Changes to a minibinder against GTP cyclohydrolase

The target is GTP cyclohydrolase from Lacticaseibacillus sharpeae.

Target sequence: MKEAGLMFSANKNRYATFGVLTRTSGPIVDAIWAIIDQNLQGVFPLQNLLKFSLKNKDGQLQVVFSEKDLDGGLAVDLNFDYSTDFPDAVFAYDDGNVQTVLLESEMD

Starting binder, an 83-residue minibinder: NDVIVEVNQGGTTQRLKFFPKDKKPPSGAESLSDLIIESDPDFSVRVRAENGETVPEKIAEYVLRFAEKQKEIYEERKRAAAQ

Every structure here is computed, and every statement about binding is a prediction drawn from the modelled interface, not a measurement.

Trial 1 makes P20T, Y62V and R77S in the starting design, which serves as the baseline. Binder P20 grazes target D71 and G72, Y62 rests on target V43, F44 and P45, and R77 hydrogen-bonds to target Q38. The changes make the binder no better or worse in predicted binding, and the baseline stands. T20 bonds to the target's D71 backbone, V62 keeps only F44, and S77 loses Q38. The lost contacts may be dispensable, or the new bond may offset them.

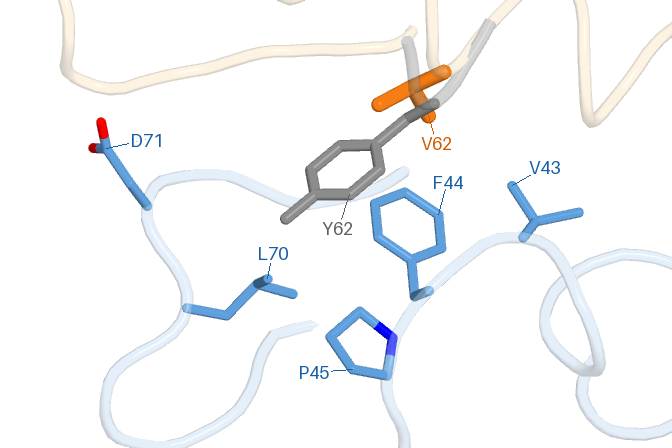
Binder Y62V near target V43, F44 and P45, with the old side chain gray, the new one orange and target residues blue. These views use one predicted model apiece and draw its polar contacts as dashes; the discussion ignores those that don't recur across predictions.

Trial 2 examines K17F, F19K, K58I and K71L. On the binder's second strand, K17 pairs its backbone with target A75, while F19 pairs with target G73 and lies against V64, G73 and L74. In the helix, K58 skims target D71 and K71 has no steady contact. Predicted binding is diminished. Both new strand residues stay paired and touch A75, but backbone bonds to target D71 and D77 disappear. Lysine is probably a poor cover for the nonpolar patch under F19.

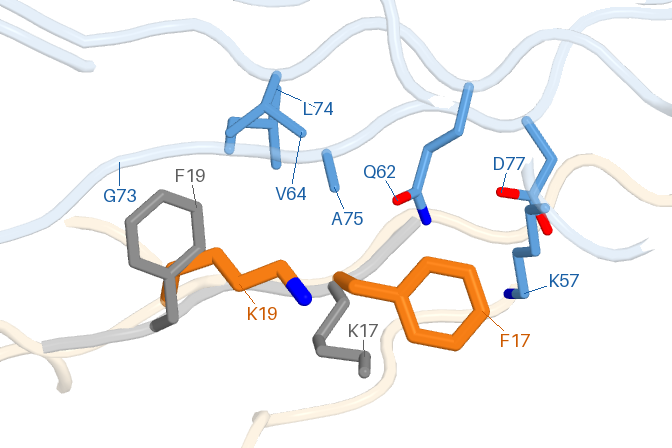
Binder F19K and K17F near target V64, G73, L74 and A75.

Trial 3 brings R15K, R65Q and R77K. Binder R15 pairs with the target's D77 backbone, R65 lies on target V43 and bonds to its backbone, and R77 bonds to target Q38. Swapped into the baseline, the set impairs predicted binding. K15 stays paired, but Q65 only brushes the target and K77 loses Q38. Since trial 1 tolerates losing the Q38 bond, position 65 is the likelier cause.

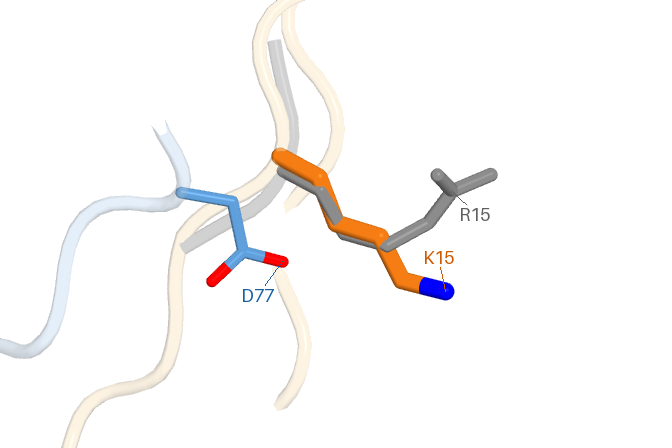
Binder R15K beside target D77.

Trial 4 combines K17V, F18L, R65E and Q70M. Binder K17 pairs with target A75, F18 sits on target F44 and L74, R65 holds target V43, and Q70 bonds to the target's Q38 backbone. The predicted consequence is greatly weakened binding. The model cannot place the binder reliably, so there are no new contacts to explain the loss.

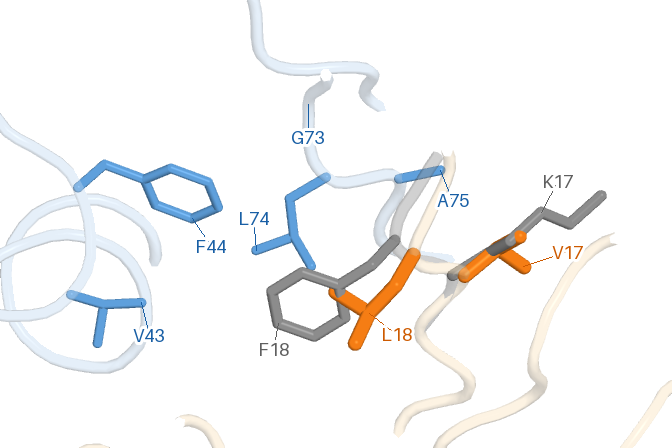
Binder K17V and F18L near target F44, L74 and A75.

Trial 5 tests F19A, I59L and K69R. Binder F19 covers the target's V64 patch, I59 grazes target D71 and G72, and K69 touches target V43 and bonds to backbone at D37 and Q41. These changes make the binder much worse in predicted binding. A19 keeps only its backbone pairing, L59 loses touch, and R69 retains V43 without either bond. Backbone bonds at both ends of the paired strand also go. Weakening strand and helix together plausibly explains the size of the loss.

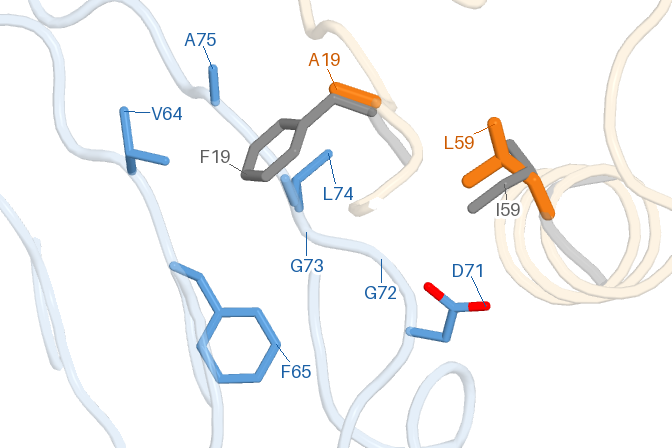
Binder F19A and I59L near target V64, D71, G72 and L74.

Trial 6 examines Q14N, R15N and R65Y. Binder Q14 hydrogen-bonds to target N39, R15 pairs with target D77, and R65 holds target V43. Predicted binding is sharply diminished, and no dependable complex emerges. Asparagine generally favors strands less than the residues it replaces here, which may contribute.

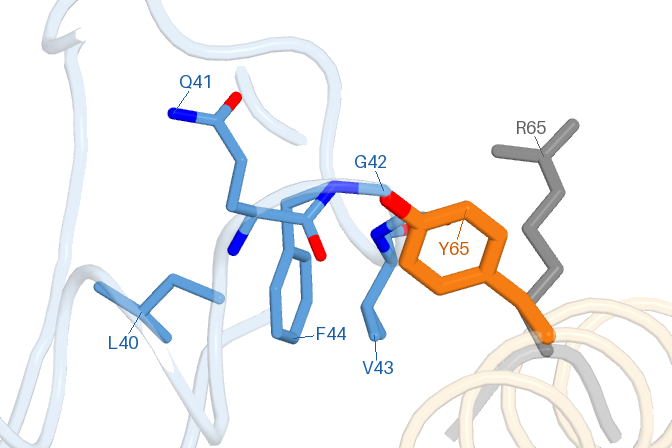
Binder R65Y, laid onto the earlier design's pose, near target G42, V43 and F44.

Trial 7 introduces K17Q, I59L, Q70M and I73V. Binder K17 pairs with target A75, I59 skims target D71 and G72, and Q70 and I73 both meet target Q38. Placed in the baseline, they severely impair predicted binding. Q17 stays paired, but L59 and V73 lose contact, M70 only grazes the target, and binder R77 lets go of Q38. Methionine cannot replace glutamine's amide bond and valine is shorter than isoleucine, so the helix probably loses its hold around Q38.

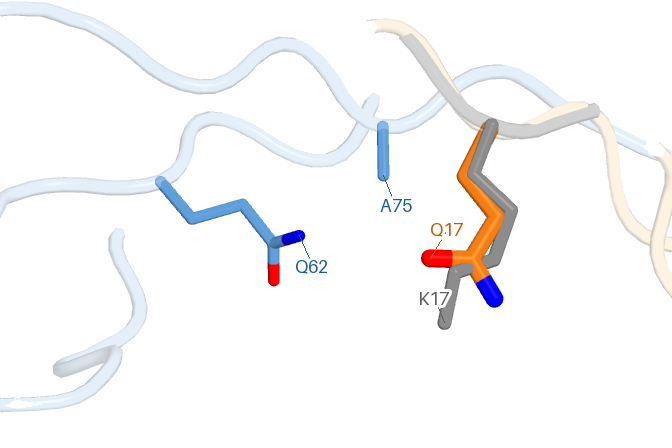
Binder K17Q near target Q62 and A75.

Trial 8 makes F18H, K21H, R65S and R77H. Binder F18 lies on target F44 and L74, K21 pairs with target D71, and R65 and R77 bond to target V43 and Q38 respectively. The expected consequence is far weaker binding, with the binder's position left uncertain. A polar ring at 18 and a short serine at 65 may both suit their nonpolar neighbors poorly.

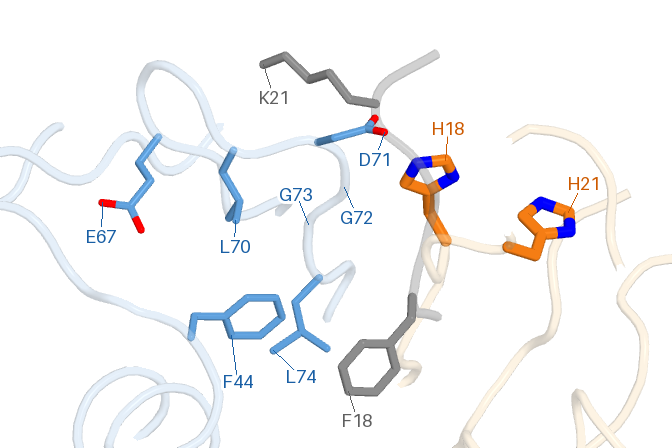
Binder F18H and K21H near target F44, D71 and L74.

Trial 9 tries L16I, R65W and F66M. Binder L16 rests on target L74 and V76, R65 on target V43, and F66 on target N39 and V43. The set makes the modelled binder bind much worse, and no trustworthy arrangement is found. All the new side chains are hydrophobic, which suggests that shape or hydrogen bonding matters too.

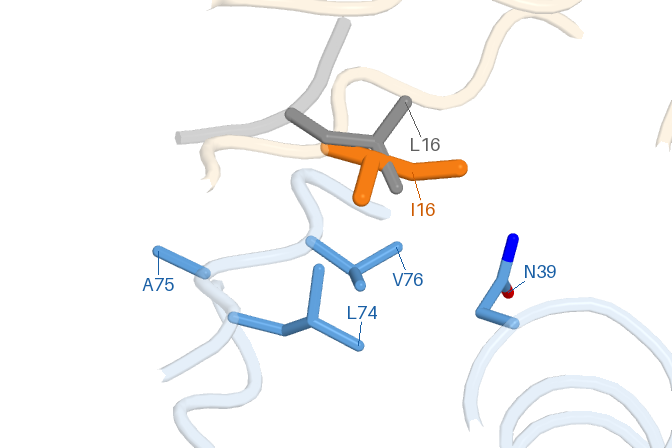
Binder L16I near target N39, L74 and V76.

Trial 10 examines K17R, F19N and R77M. Binder K17 pairs with target A75, F19 covers the target's V64 patch, and R77 bonds to target Q38. Predicted binding is greatly diminished. R17 and N19 remain paired, but N19 leaves the patch bare, M77 has no steady contact, and binder K21 releases target D71. Backbone pairing alone appears insufficient at position 19.

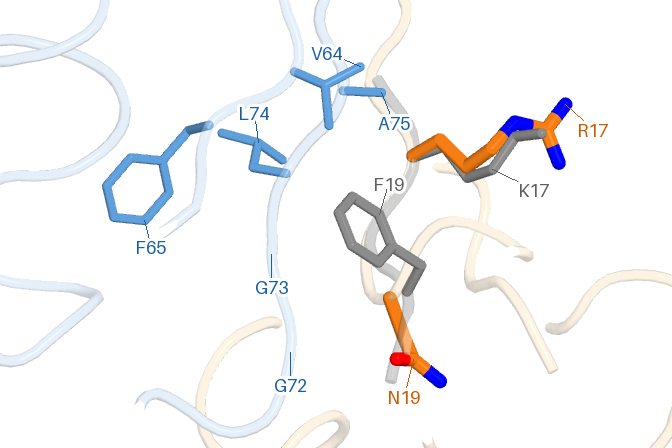
Binder F19N and K17R near target V64, G73, L74 and A75.

Trial 11 brings R15Q, F19E, K21W and K69F. Binder R15, F19 and K21 pair with target D77, G73 and D71, while K69 bonds to target D37 and Q41. Swapped in, the changes badly impair predicted binding and leave no credible complex. Glutamate would put charge on a nonpolar patch, and phenylalanine cannot make lysine's bonds, though neither effect is isolated.

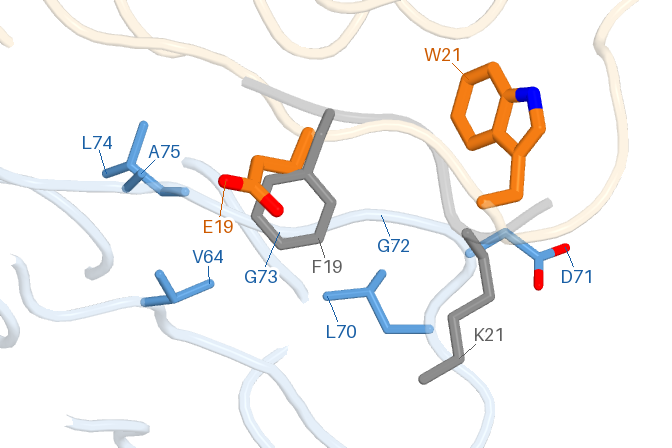
Binder F19E and K21W near target V64, D71 and L74.

Trial 12 combines F19M, R65Y, Q70H and I73Y. Binder F19 covers the target's V64 patch, R65 holds target V43, and Q70 and I73 meet target Q38. The computed consequence is much weaker binding. The placement is too uncertain to show why, although the new rings may crowd the helix's binding face.

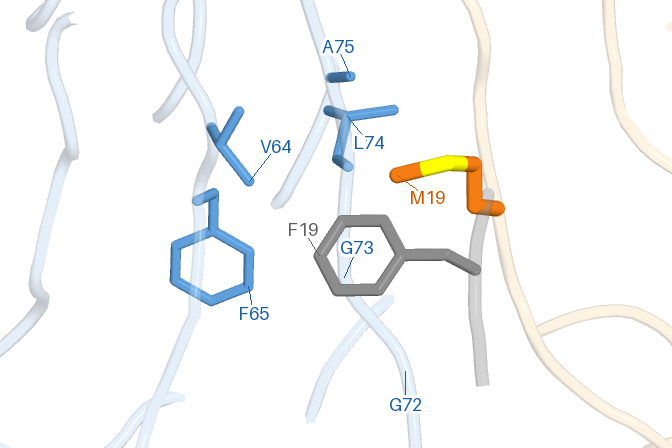
Binder F19M near target V64, G73 and L74.

Trial 13 makes P20L, E30V, N51G and K58Q. Binder P20 and K58 skim target D71, P20 also skims G72, and E30 and N51 have no steady target contact. The changes make the binder better in predicted binding, and all four enter the baseline. The new residues touch the target no more than the old, but binder L16 gains target N39, and K21 bonds to target backbone at E67 and L70. Removing proline may let the strand end settle, though the changes are not tested separately.

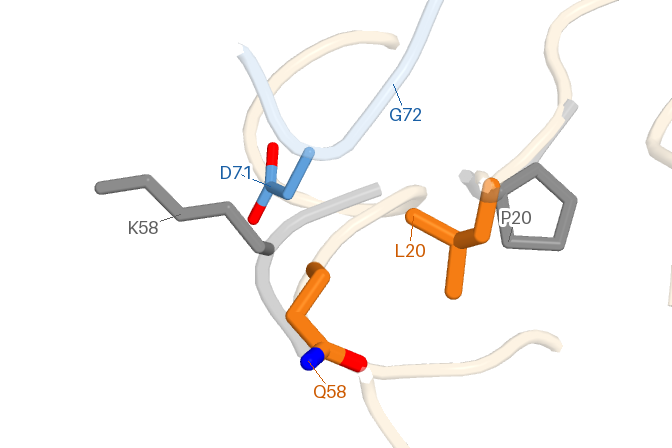
Binder P20L and K58Q near target D71 and G72.

Trial 14 examines K17L, R65M, F66Y and K69Q. Binder K17 pairs with target A75, R65 and F66 lie on target V43, F66 also meets N39, and K69 bonds to target D37 and Q41. Predicted binding is strongly diminished against the new baseline. L17 adds packing on A75 and Y66 bonds to N39, but M65 loses the V43 bond and Q69 the D37 bond. Binder Q14 and I73 also lose their contacts. The gains apparently cannot replace what the long, basic side chains provide.

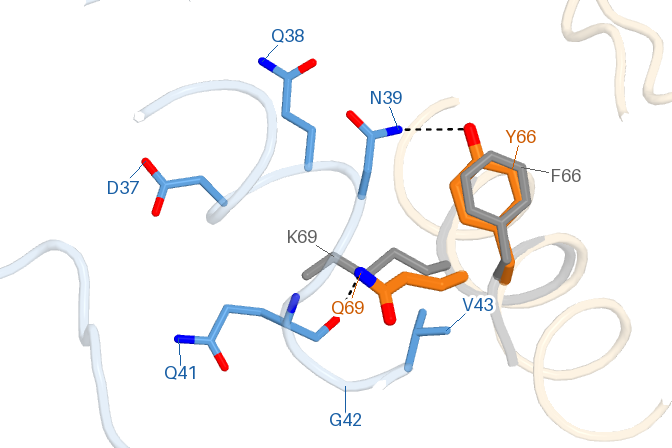
Binder K69Q and F66Y near target D37, N39, Q41 and V43.

Trial 15 introduces D22S, I36E and E68A, at binder positions with no steady target contact. Swapped into the baseline, they boost predicted binding, and all three are carried forward. S22, in the loop after the paired strand, bonds to target D71 through both backbone and side chain. Binder K21 adds a bond to D71, while Y62 trades its own for contact with target G72. E36 and A68 still make no steady contact. Replacing an acid near D71 with a hydrogen-bond donor is the likeliest explanation.

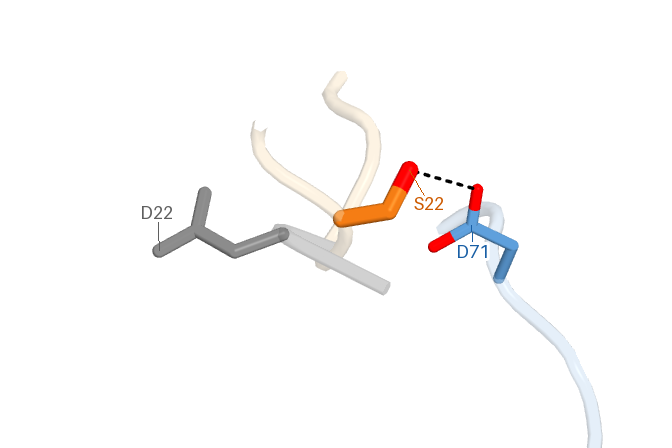
Binder D22S beside target D71.

Trial 16 tests L16M, K17N, F19L and L20I. Binder L16 lies on target N39, L74 and V76, K17 pairs with target A75, F19 covers the target's V64 patch, and L20 now rests on target D71. The predicted consequence is weakened binding. M16 and N17 preserve their contacts, but L19 loses V64 and L74, I20 loses D71, and binder Q14 and K21 shed hydrogen bonds. Leucine may lack the ring's breadth at 19.

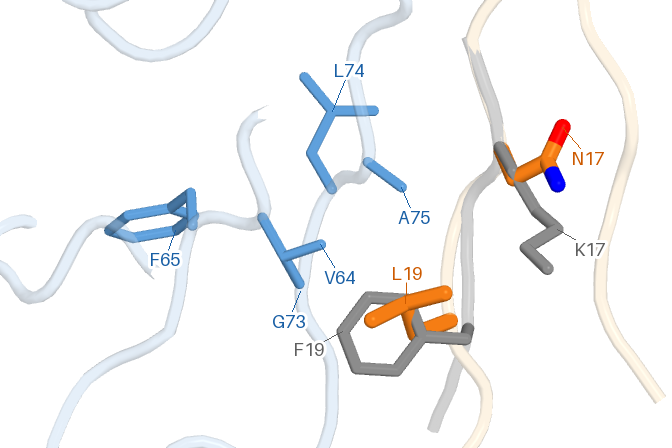
Binder F19L and K17N near target V64, L74 and A75.

Trial 17 makes L16G, F19Y, K21F and I73E. Binder L16 and F19 hold the target strand around L74, K21 bonds to target E67, L70 and D71, and I73 touches target Q38. These changes make the binder far worse in predicted binding. G16 loses contact, E73 keeps Q38, and the strand slips by two residues. Y19 now pairs with target A75 and bonds to K57 and D77, while F21 takes over the V64 patch. The patch seems to attract a phenylalanine even at the cost of the original alignment.

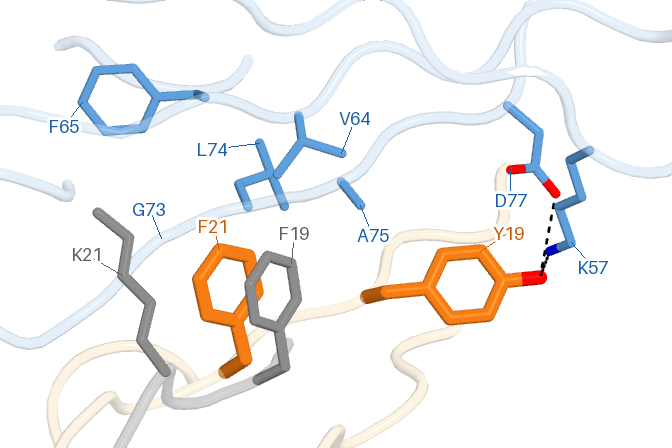
Binder F19Y and K21F near target V64, G73 and A75, with the old binder laid onto the new pose.

The best design is that of trial 15, which carries P20L, D22S, E30V, I36E, N51G, K58Q and E68A and is predicted to bind better than the start.

Final sequence: NDVIVEVNQGGTTQRLKFFLKSKKPPSGAVSLSDLEIESDPDFSVRVRAEGGETVPEQIAEYVLRFAAKQKEIYEERKRAAAQ

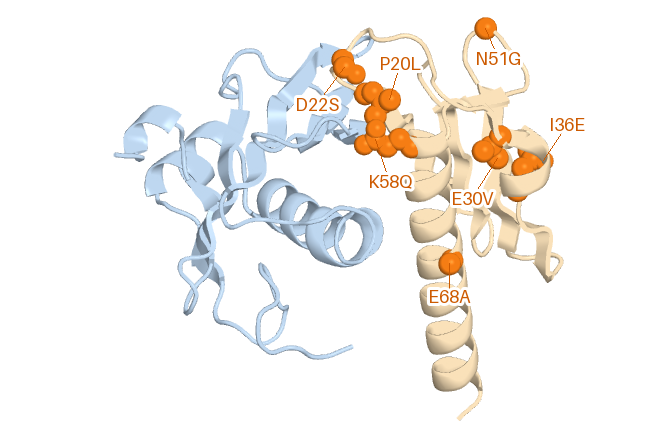
The final complex, with the target pale blue, the binder pale orange and side chains that differ from the start as orange spheres.

The predictions favor a binder strand whose residues 15, 17, 19 and 21 pair with target D77, A75, G73 and D71. They favor nonpolar L16 and F18 over target V76, L74 and F44, and phenylalanine at 19 over target V64 and L74. On the binder helix, they favor long, basic R65 and K69 reaching target backbone at V43, D37 and Q41, with aromatic F66 on V43 and with Q70 and I73 at Q38. Binder Y62 and R77 look more negotiable.

Because the changes come in groups, each single-position preference is an inference. The predicted gains come from leaving the core alone and adjusting the margins, notably with leucine at 20 and a small hydrogen-bond donor at 22. The predictions argue against an acid beside target D71, replacing binder F19, R65 or K69, and adding a phenylalanine at 21 that could shift the strand.